# Side-chain swaps in a minibinder against an actinomycete polyketide cyclase

The target was a polyketide cyclase / dehydrase and lipid transport protein from Actinomycetes, possibly a single domain of it.

Target sequence: MTTTFENTVEIGRSRGEVFSYLAELGNLPAWNYAIKRTVRHSPGPVGVGTLYIQERSLPRPMTEELTVTAFEPDSLLRVSGGFGPYTGSSTYELTSAGDGGTLLRNTIELEPQGILSALAAIATRKVKSAVAENLLVLKKILES

Starting binder: QTLEELIKEVEEFWDNYFKQQREFIKEKGKNEESAKKFKEKSSKEMERKFKKIISRAGKEFYDD

All structures and binding effects described here were predicted by a model, and none should be taken as a laboratory result.

1. The first candidate carried Y17F/K28M. Binder Y17 lay against target Y33 and L58, while binder K28 touched target A30 and hydrogen-bonded to its backbone. The pair was predicted to diminish binding relative to the starting design, and the complex could not be modelled reliably. Each swap removed a polar group, so either could have been responsible.

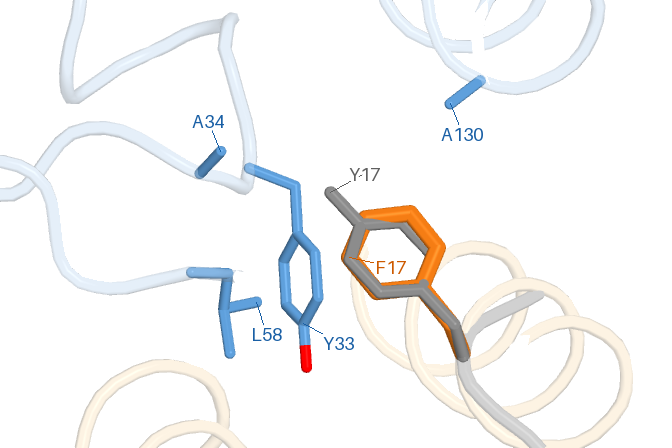
Y17F is shown with target Y33, A34, L58 and A130, with the old side chain in gray, the new one in orange and target residues in blue. Here and below, any dashes link polar atoms that lie close in one sampled model; only those that persist from model to model count as bonds in the text.

2. Q20D replaced a binder glutamine that only grazed target Y33. This candidate underperformed the starting design in silico and had no dependable placement on the target. So faint an original contact did not explain the loss.

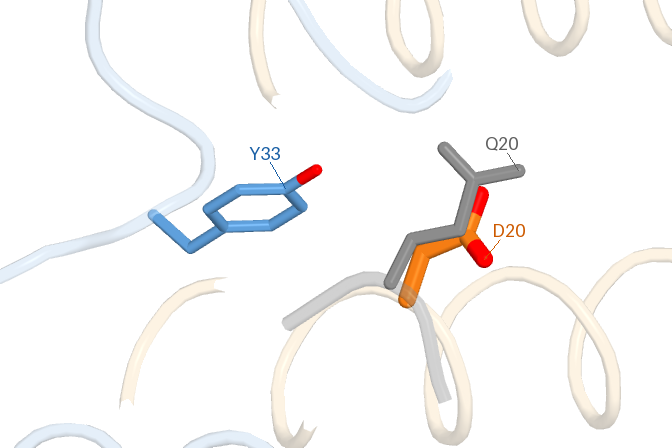
Q20D is shown beside target Y33.

3. S43T added a methyl group to a serine in the binder's second helix that made marginal contact with target S57 and L58. The swap was predicted to boost binding greatly, and the candidate became the best design so far. T43 rested against target Y33 and L58, probably filling a small gap between them. Binder K39 also traded its hydrogen bond to the target's Y33 backbone for bonds to the P29 and N32 backbones.

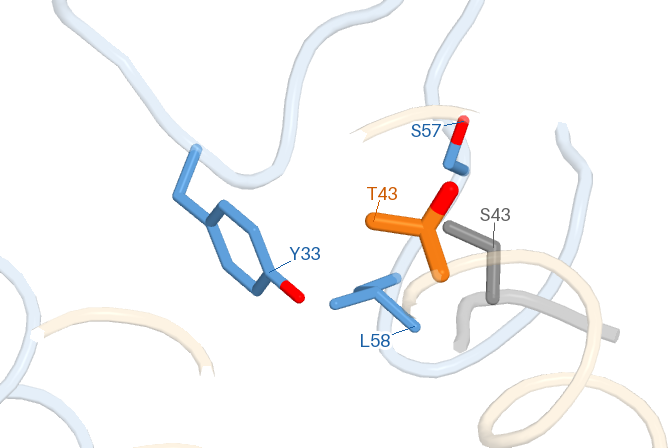
S43T is shown with target Y33, S57 and L58.

4. Q21F/K39D changed two polar binder residues. Q21 touched target Y33 and E133 and hydrogen-bonded to N134 and the A130 backbone. K39 lay along target Y33 and bonded to the backbone at P29, N32 and I35. The swaps were expected to hurt severely, and no credible complex emerged. Neither phenylalanine nor aspartate can donate side-chain hydrogen bonds, which may have undone both networks.

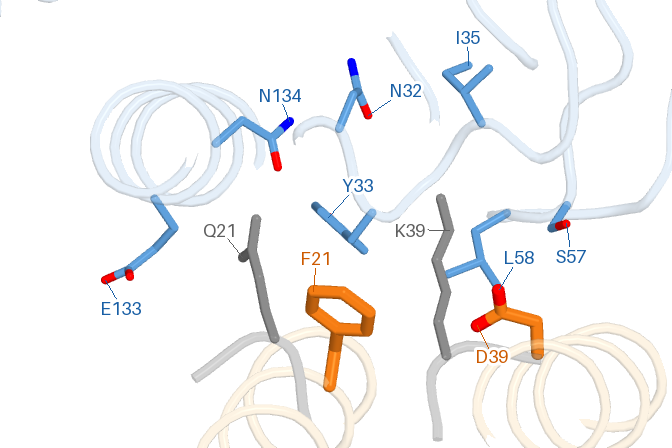
Q21F/K39D is shown with target N32, Y33, I35, S57, L58, E133 and N134.

5. In I7A/F13L/F38M, binder I7 had contacted target I122, F13 had met target P59, and F38 had brushed target Y33. The candidate fell far short of the best design so far in silico, and its binding mode was uncertain. Trimming three hydrophobic side chains may have weakened the interface or the packing between the binder's own helices.

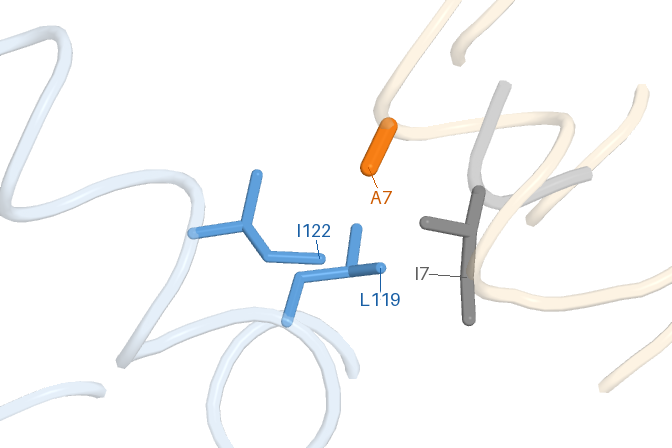
I7A is shown with target L119 and I122.

6. D15T/S42D altered the binder's salt bridge from D15 to target K126 and its hydrogen bond from S42 to target Y33. Predicted binding diminished sharply, and no trustworthy arrangement was found. Plausible causes were the lost charge pair and the cost of burying a carboxylate beside Y33, but the two were not separated.

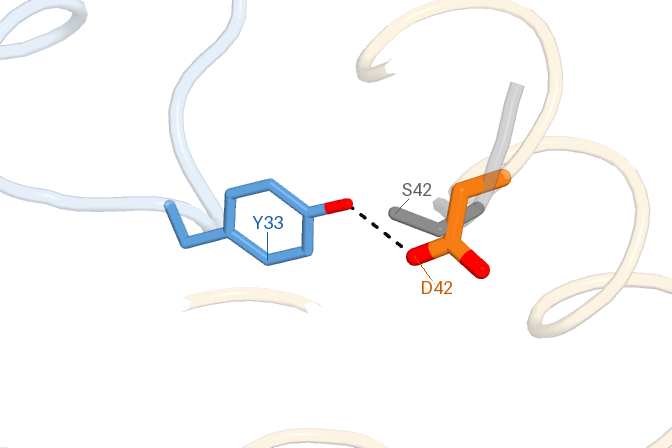
S42D is shown beside target Y33.

7. Binder F24 sat against target Y33, and binder I54 against target L116, before the swaps F24K/I54V. This combination was expected to hurt badly, and the model could not settle on a complex. Putting a charged chain in place of an aromatic ring may have been costly, although the shorter valine could also have contributed.

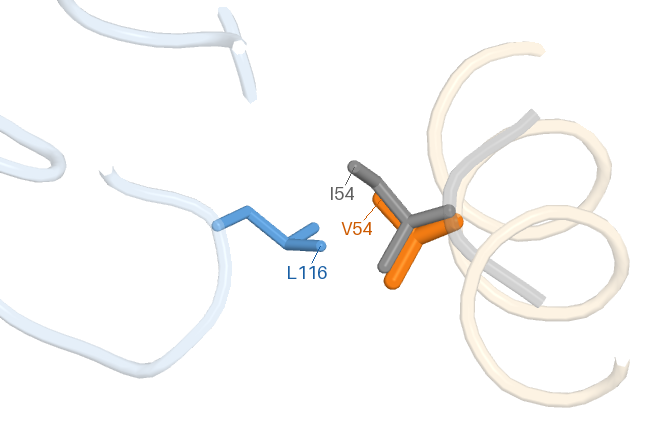
I54V is shown near target L116, with the variant laid onto the earlier design's pose.

8. Y17I/Q21K/K39W changed three binder residues that all touched target Y33. Y17 also met target L58, Q21 bonded to target A130 and N134, and K39 bonded to the target backbone at P29, N32 and I35. The candidate underperformed by a wide margin in silico, without a reliable bound structure. Altered shapes and hydrogen-bonding groups around one tyrosine probably spoiled the fit.

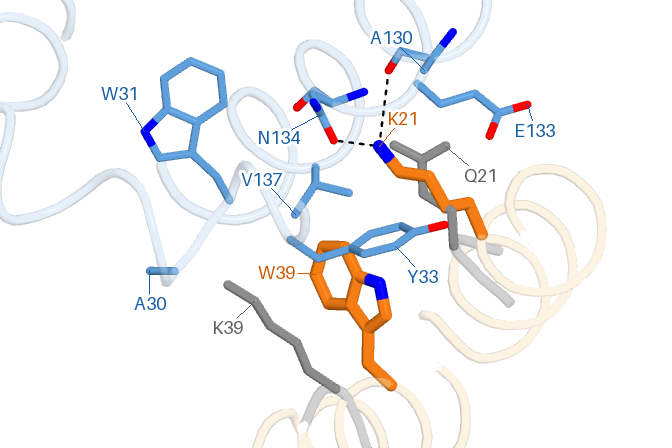
Q21K/K39W is shown with target A30, W31, Y33, A130, E133, N134 and V137.

9. F13N/Y17Q/Q20D affected the binder's first helix, where F13 met target P59, Y17 met target Y33 and L58, and Q20 now rested on Y33. The swaps were predicted to diminish binding. Q17 kept both partners, but N13 had no lasting hold on the target and D20 only skimmed Y33. Binder W14 also shifted from target V127 toward L119 and P59. Reduced nonpolar coverage around P59 was one possible cause.

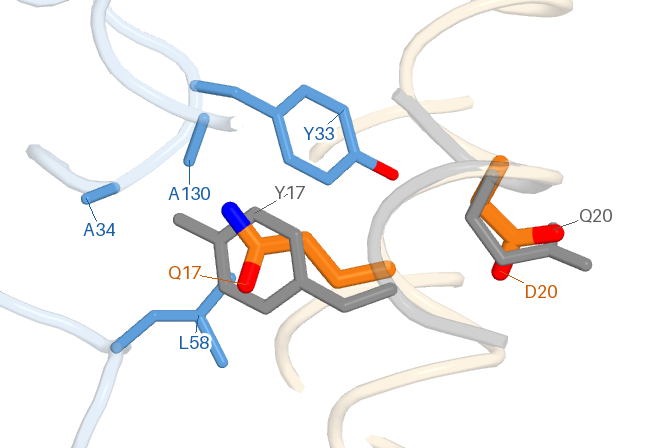
Y17Q/Q20D is shown with target Y33, A34, L58 and A130.

10. K39L changed only the binder lysine that lay along target Y33 and hydrogen-bonded to the P29, N32 and I35 backbones. It was expected to hurt greatly, and the binder's position became uncertain. Leucine offers hydrophobic surface but nothing for backbone carbonyls to pair with, so this single swap suggested that the lysine's long reach and amino group mattered.

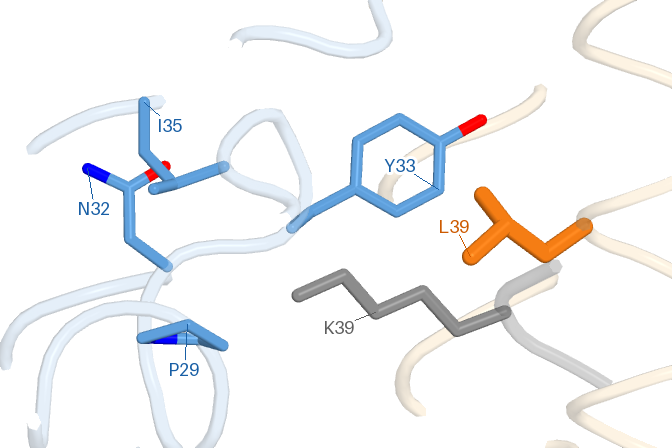
K39L is shown with target P29, N32, Y33 and I35.

11. The next candidate was Q21S/K28E/I54L. Binder Q21 bonded to target A130 and N134 while touching Y33 and E133, K28 bonded to the target's A30 backbone and touched I141, and I54 met target L116. In silico, it underperformed heavily. S21 kept only Y33, E28 scarcely reached A30, and L54 made weak contact with target R60 and L116. The missing hydrogen bonds were a likely part of the loss.

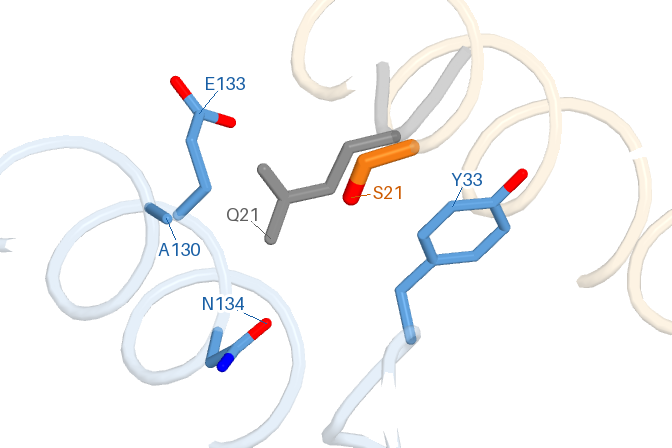
Q21S is shown with target Y33, A130, E133 and N134.

12. K51M/A57N involved two peripheral residues of the binder's second helix: K51 had no persistent target partner, and A57 grazed target L119. The candidate outperformed the S43T design in silico and became the best design so far. M51 lay against target R60, while N57 made no stable contact, and the salt bridge from binder D15 to target K126 dropped out. Methionine may have covered the arginine's aliphatic stem while removing a like charge nearby, though it was not tested alone.

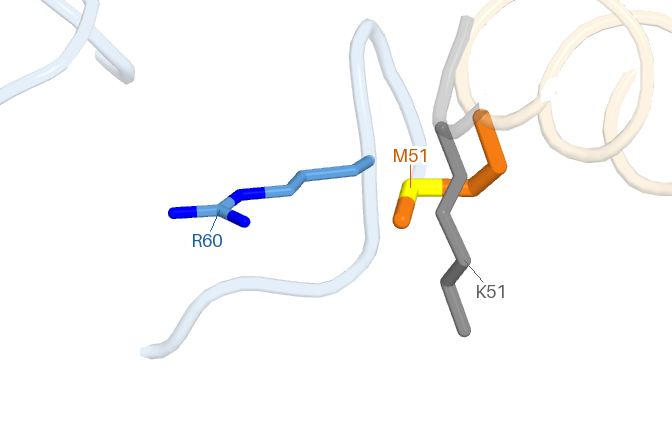
K51M is shown beside target R60.

13. F18H/Q21A/K39R replaced binder F18, which covered target K126, S129 and A130, along with Q21, bonded to target A130 and N134, and K39, bonded to target P29, N32 and I35. A large drop in binding was predicted. H18 gained a hydrogen bond to target E133, but A21 retained only its Y33 contact. R39 kept the bonds to P29 and I35 and missed N32. The new bond apparently could not offset those lost.

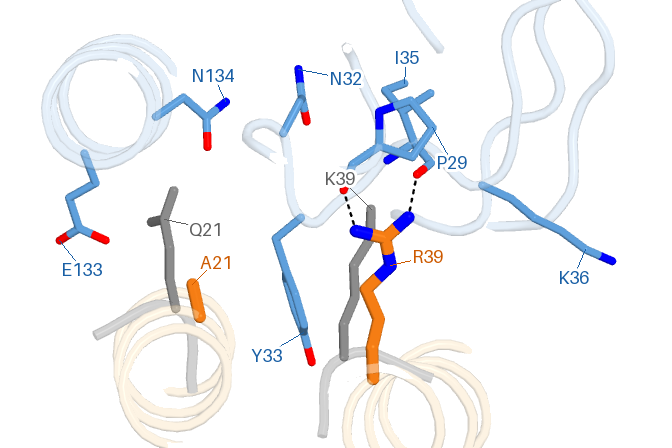
Q21A/K39R is shown with target P29, N32, Y33, I35, K36, E133 and N134.

14. Before F24W/S42T/F50Y, binder F24 touched target Y33 and V137, S42 hydrogen-bonded to target Y33, and F50 met target P59, R60, L116 and L119. The swaps were expected to help, and all three were carried forward in the best design so far. W24 spread across target A30, W31, N32, Y33 and V137, T42 preserved the hydrogen bond, and Y50 kept only P59 and R60. The binder's D15 salt bridge also returned. The broader tryptophan ring was a plausible source of the gain, but no candidate isolated it.

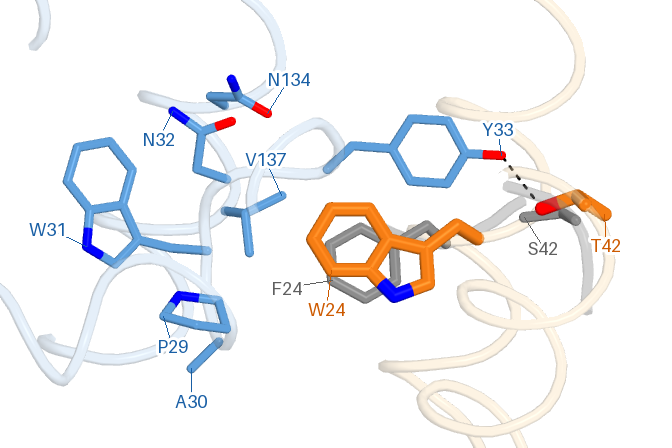
F24W/S42T is shown with target P29, A30, W31, N32, Y33, N134 and V137.

15. V10L/F18L/Q20D was applied where binder V10 met target L119, F18 met target S129, and Q20 lightly touched target Y33. Predicted binding was essentially unchanged, and the swaps were not kept. L10 held L119, L18 touched S129 and A130, and D20 stayed marginal, suggesting that similar contacts sufficed. Q20D had underperformed alone in the starting design, so its effect seemed to depend on context.

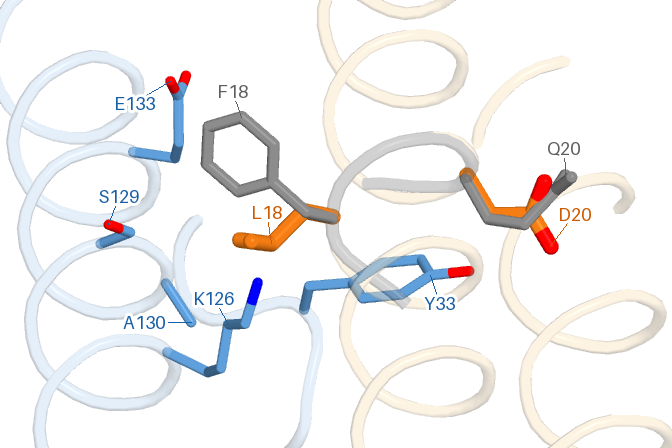
F18L/Q20D is shown with target Y33, K126, S129, A130 and E133.

16. W14A removed a ring from the binder's first helix that contacted target P59, A123, K126 and V127. The swap was predicted to diminish binding drastically. A14 reached only K126. The tryptophan had probably filled the space between the target's P59 loop and the neighboring helix, a gap that a methyl group could not span.

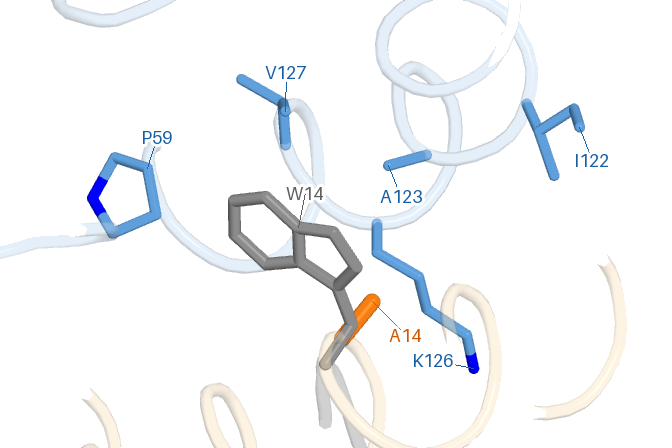
W14A is shown with target P59, I122, A123, K126 and V127.

17. K59R exchanged a lysine in the binder's terminal loop that had no regular contact with the target. The candidate performed on a par with the best design so far in silico and was not retained. The arginine found no lasting partner either, consistent with a conservative change outside the interface.

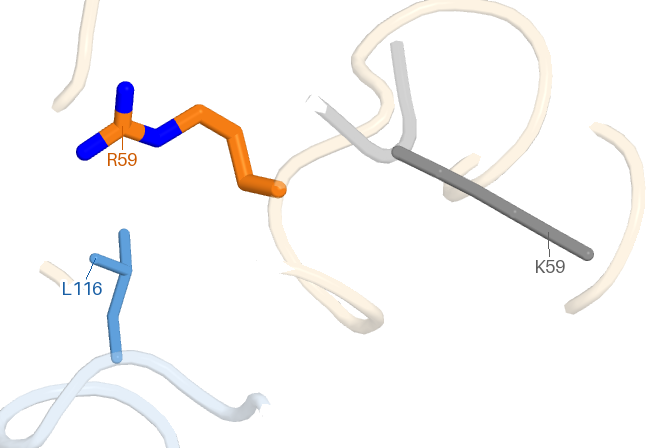
Binder K59R is shown near target L116, with the old binder laid onto the new pose.

18. Y17W/T43L/Y62W enlarged three binder side chains. Y17 lay against target Y33, L58 and A130, T43 met target Y33 and L58, and Y62 brushed target G114, I115 and L116. The combination was expected to hurt substantially. W17 exchanged A130 for target A34, L43 added target S57, and W62 settled on L116, while binder Q21 lost its contact with target E133. Crowding around Y33 and L58 was possible, but the contacts did not clearly explain so large a loss.

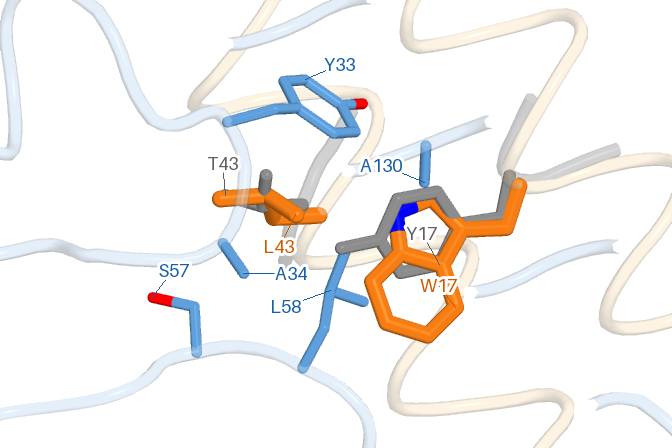
Y17W/T43L is shown with target Y33, A34, S57, L58 and A130.

The best design overall was candidate 14, which carried F24W/S42T/S43T/F50Y/K51M/A57N. It far outperformed the starting design in silico, and its interface was modelled with confidence.

Final binder: QTLEELIKEVEEFWDNYFKQQREWIKEKGKNEESAKKFKEKTTKEMERKYMKIISRNGKEFYDD

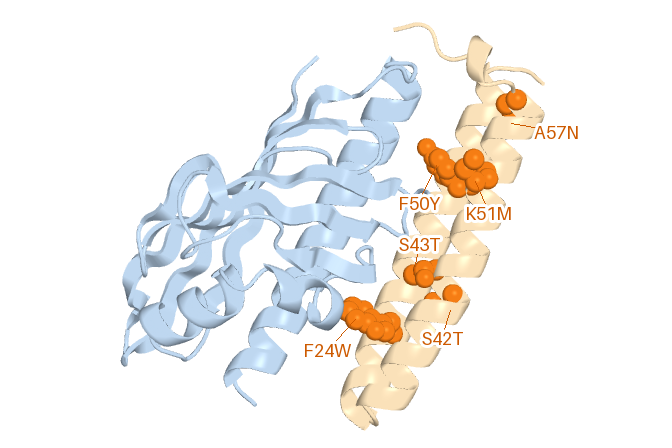
The whole final complex is shown with the target in pale blue, the binder in pale orange and the side chains that differ from the start as orange spheres.

The predictions favored a binder that closely surrounded target Y33 and reached the nearby loop and helix. Single swaps gave the firmest evidence, for three binder positions: a large aromatic residue at 14 between target P59 and V127, a lysine at 39 bonding to the target backbone at P29, N32 and I35, and a compact threonine at 43 against target Y33 and L58.

Combined swaps gave more tentative support to binder Y17 against target Y33 and L58, Q21 bonding to target A130 and N134, and K28 bonding to the target's A30 backbone. They also favored a broad aromatic ring at binder position 24, a small hydroxyl-bearing residue at 42, and nonpolar side chains at 13 and 51, facing target P59 and R60 respectively. Binder positions 10, 18 and 59 tolerated conservative changes. The predictions argued against shrinking binder W14 or replacing K39 and, less directly, against replacing Q21, introducing charge at 24 or 42, or adding bulk at 17 and 43 together.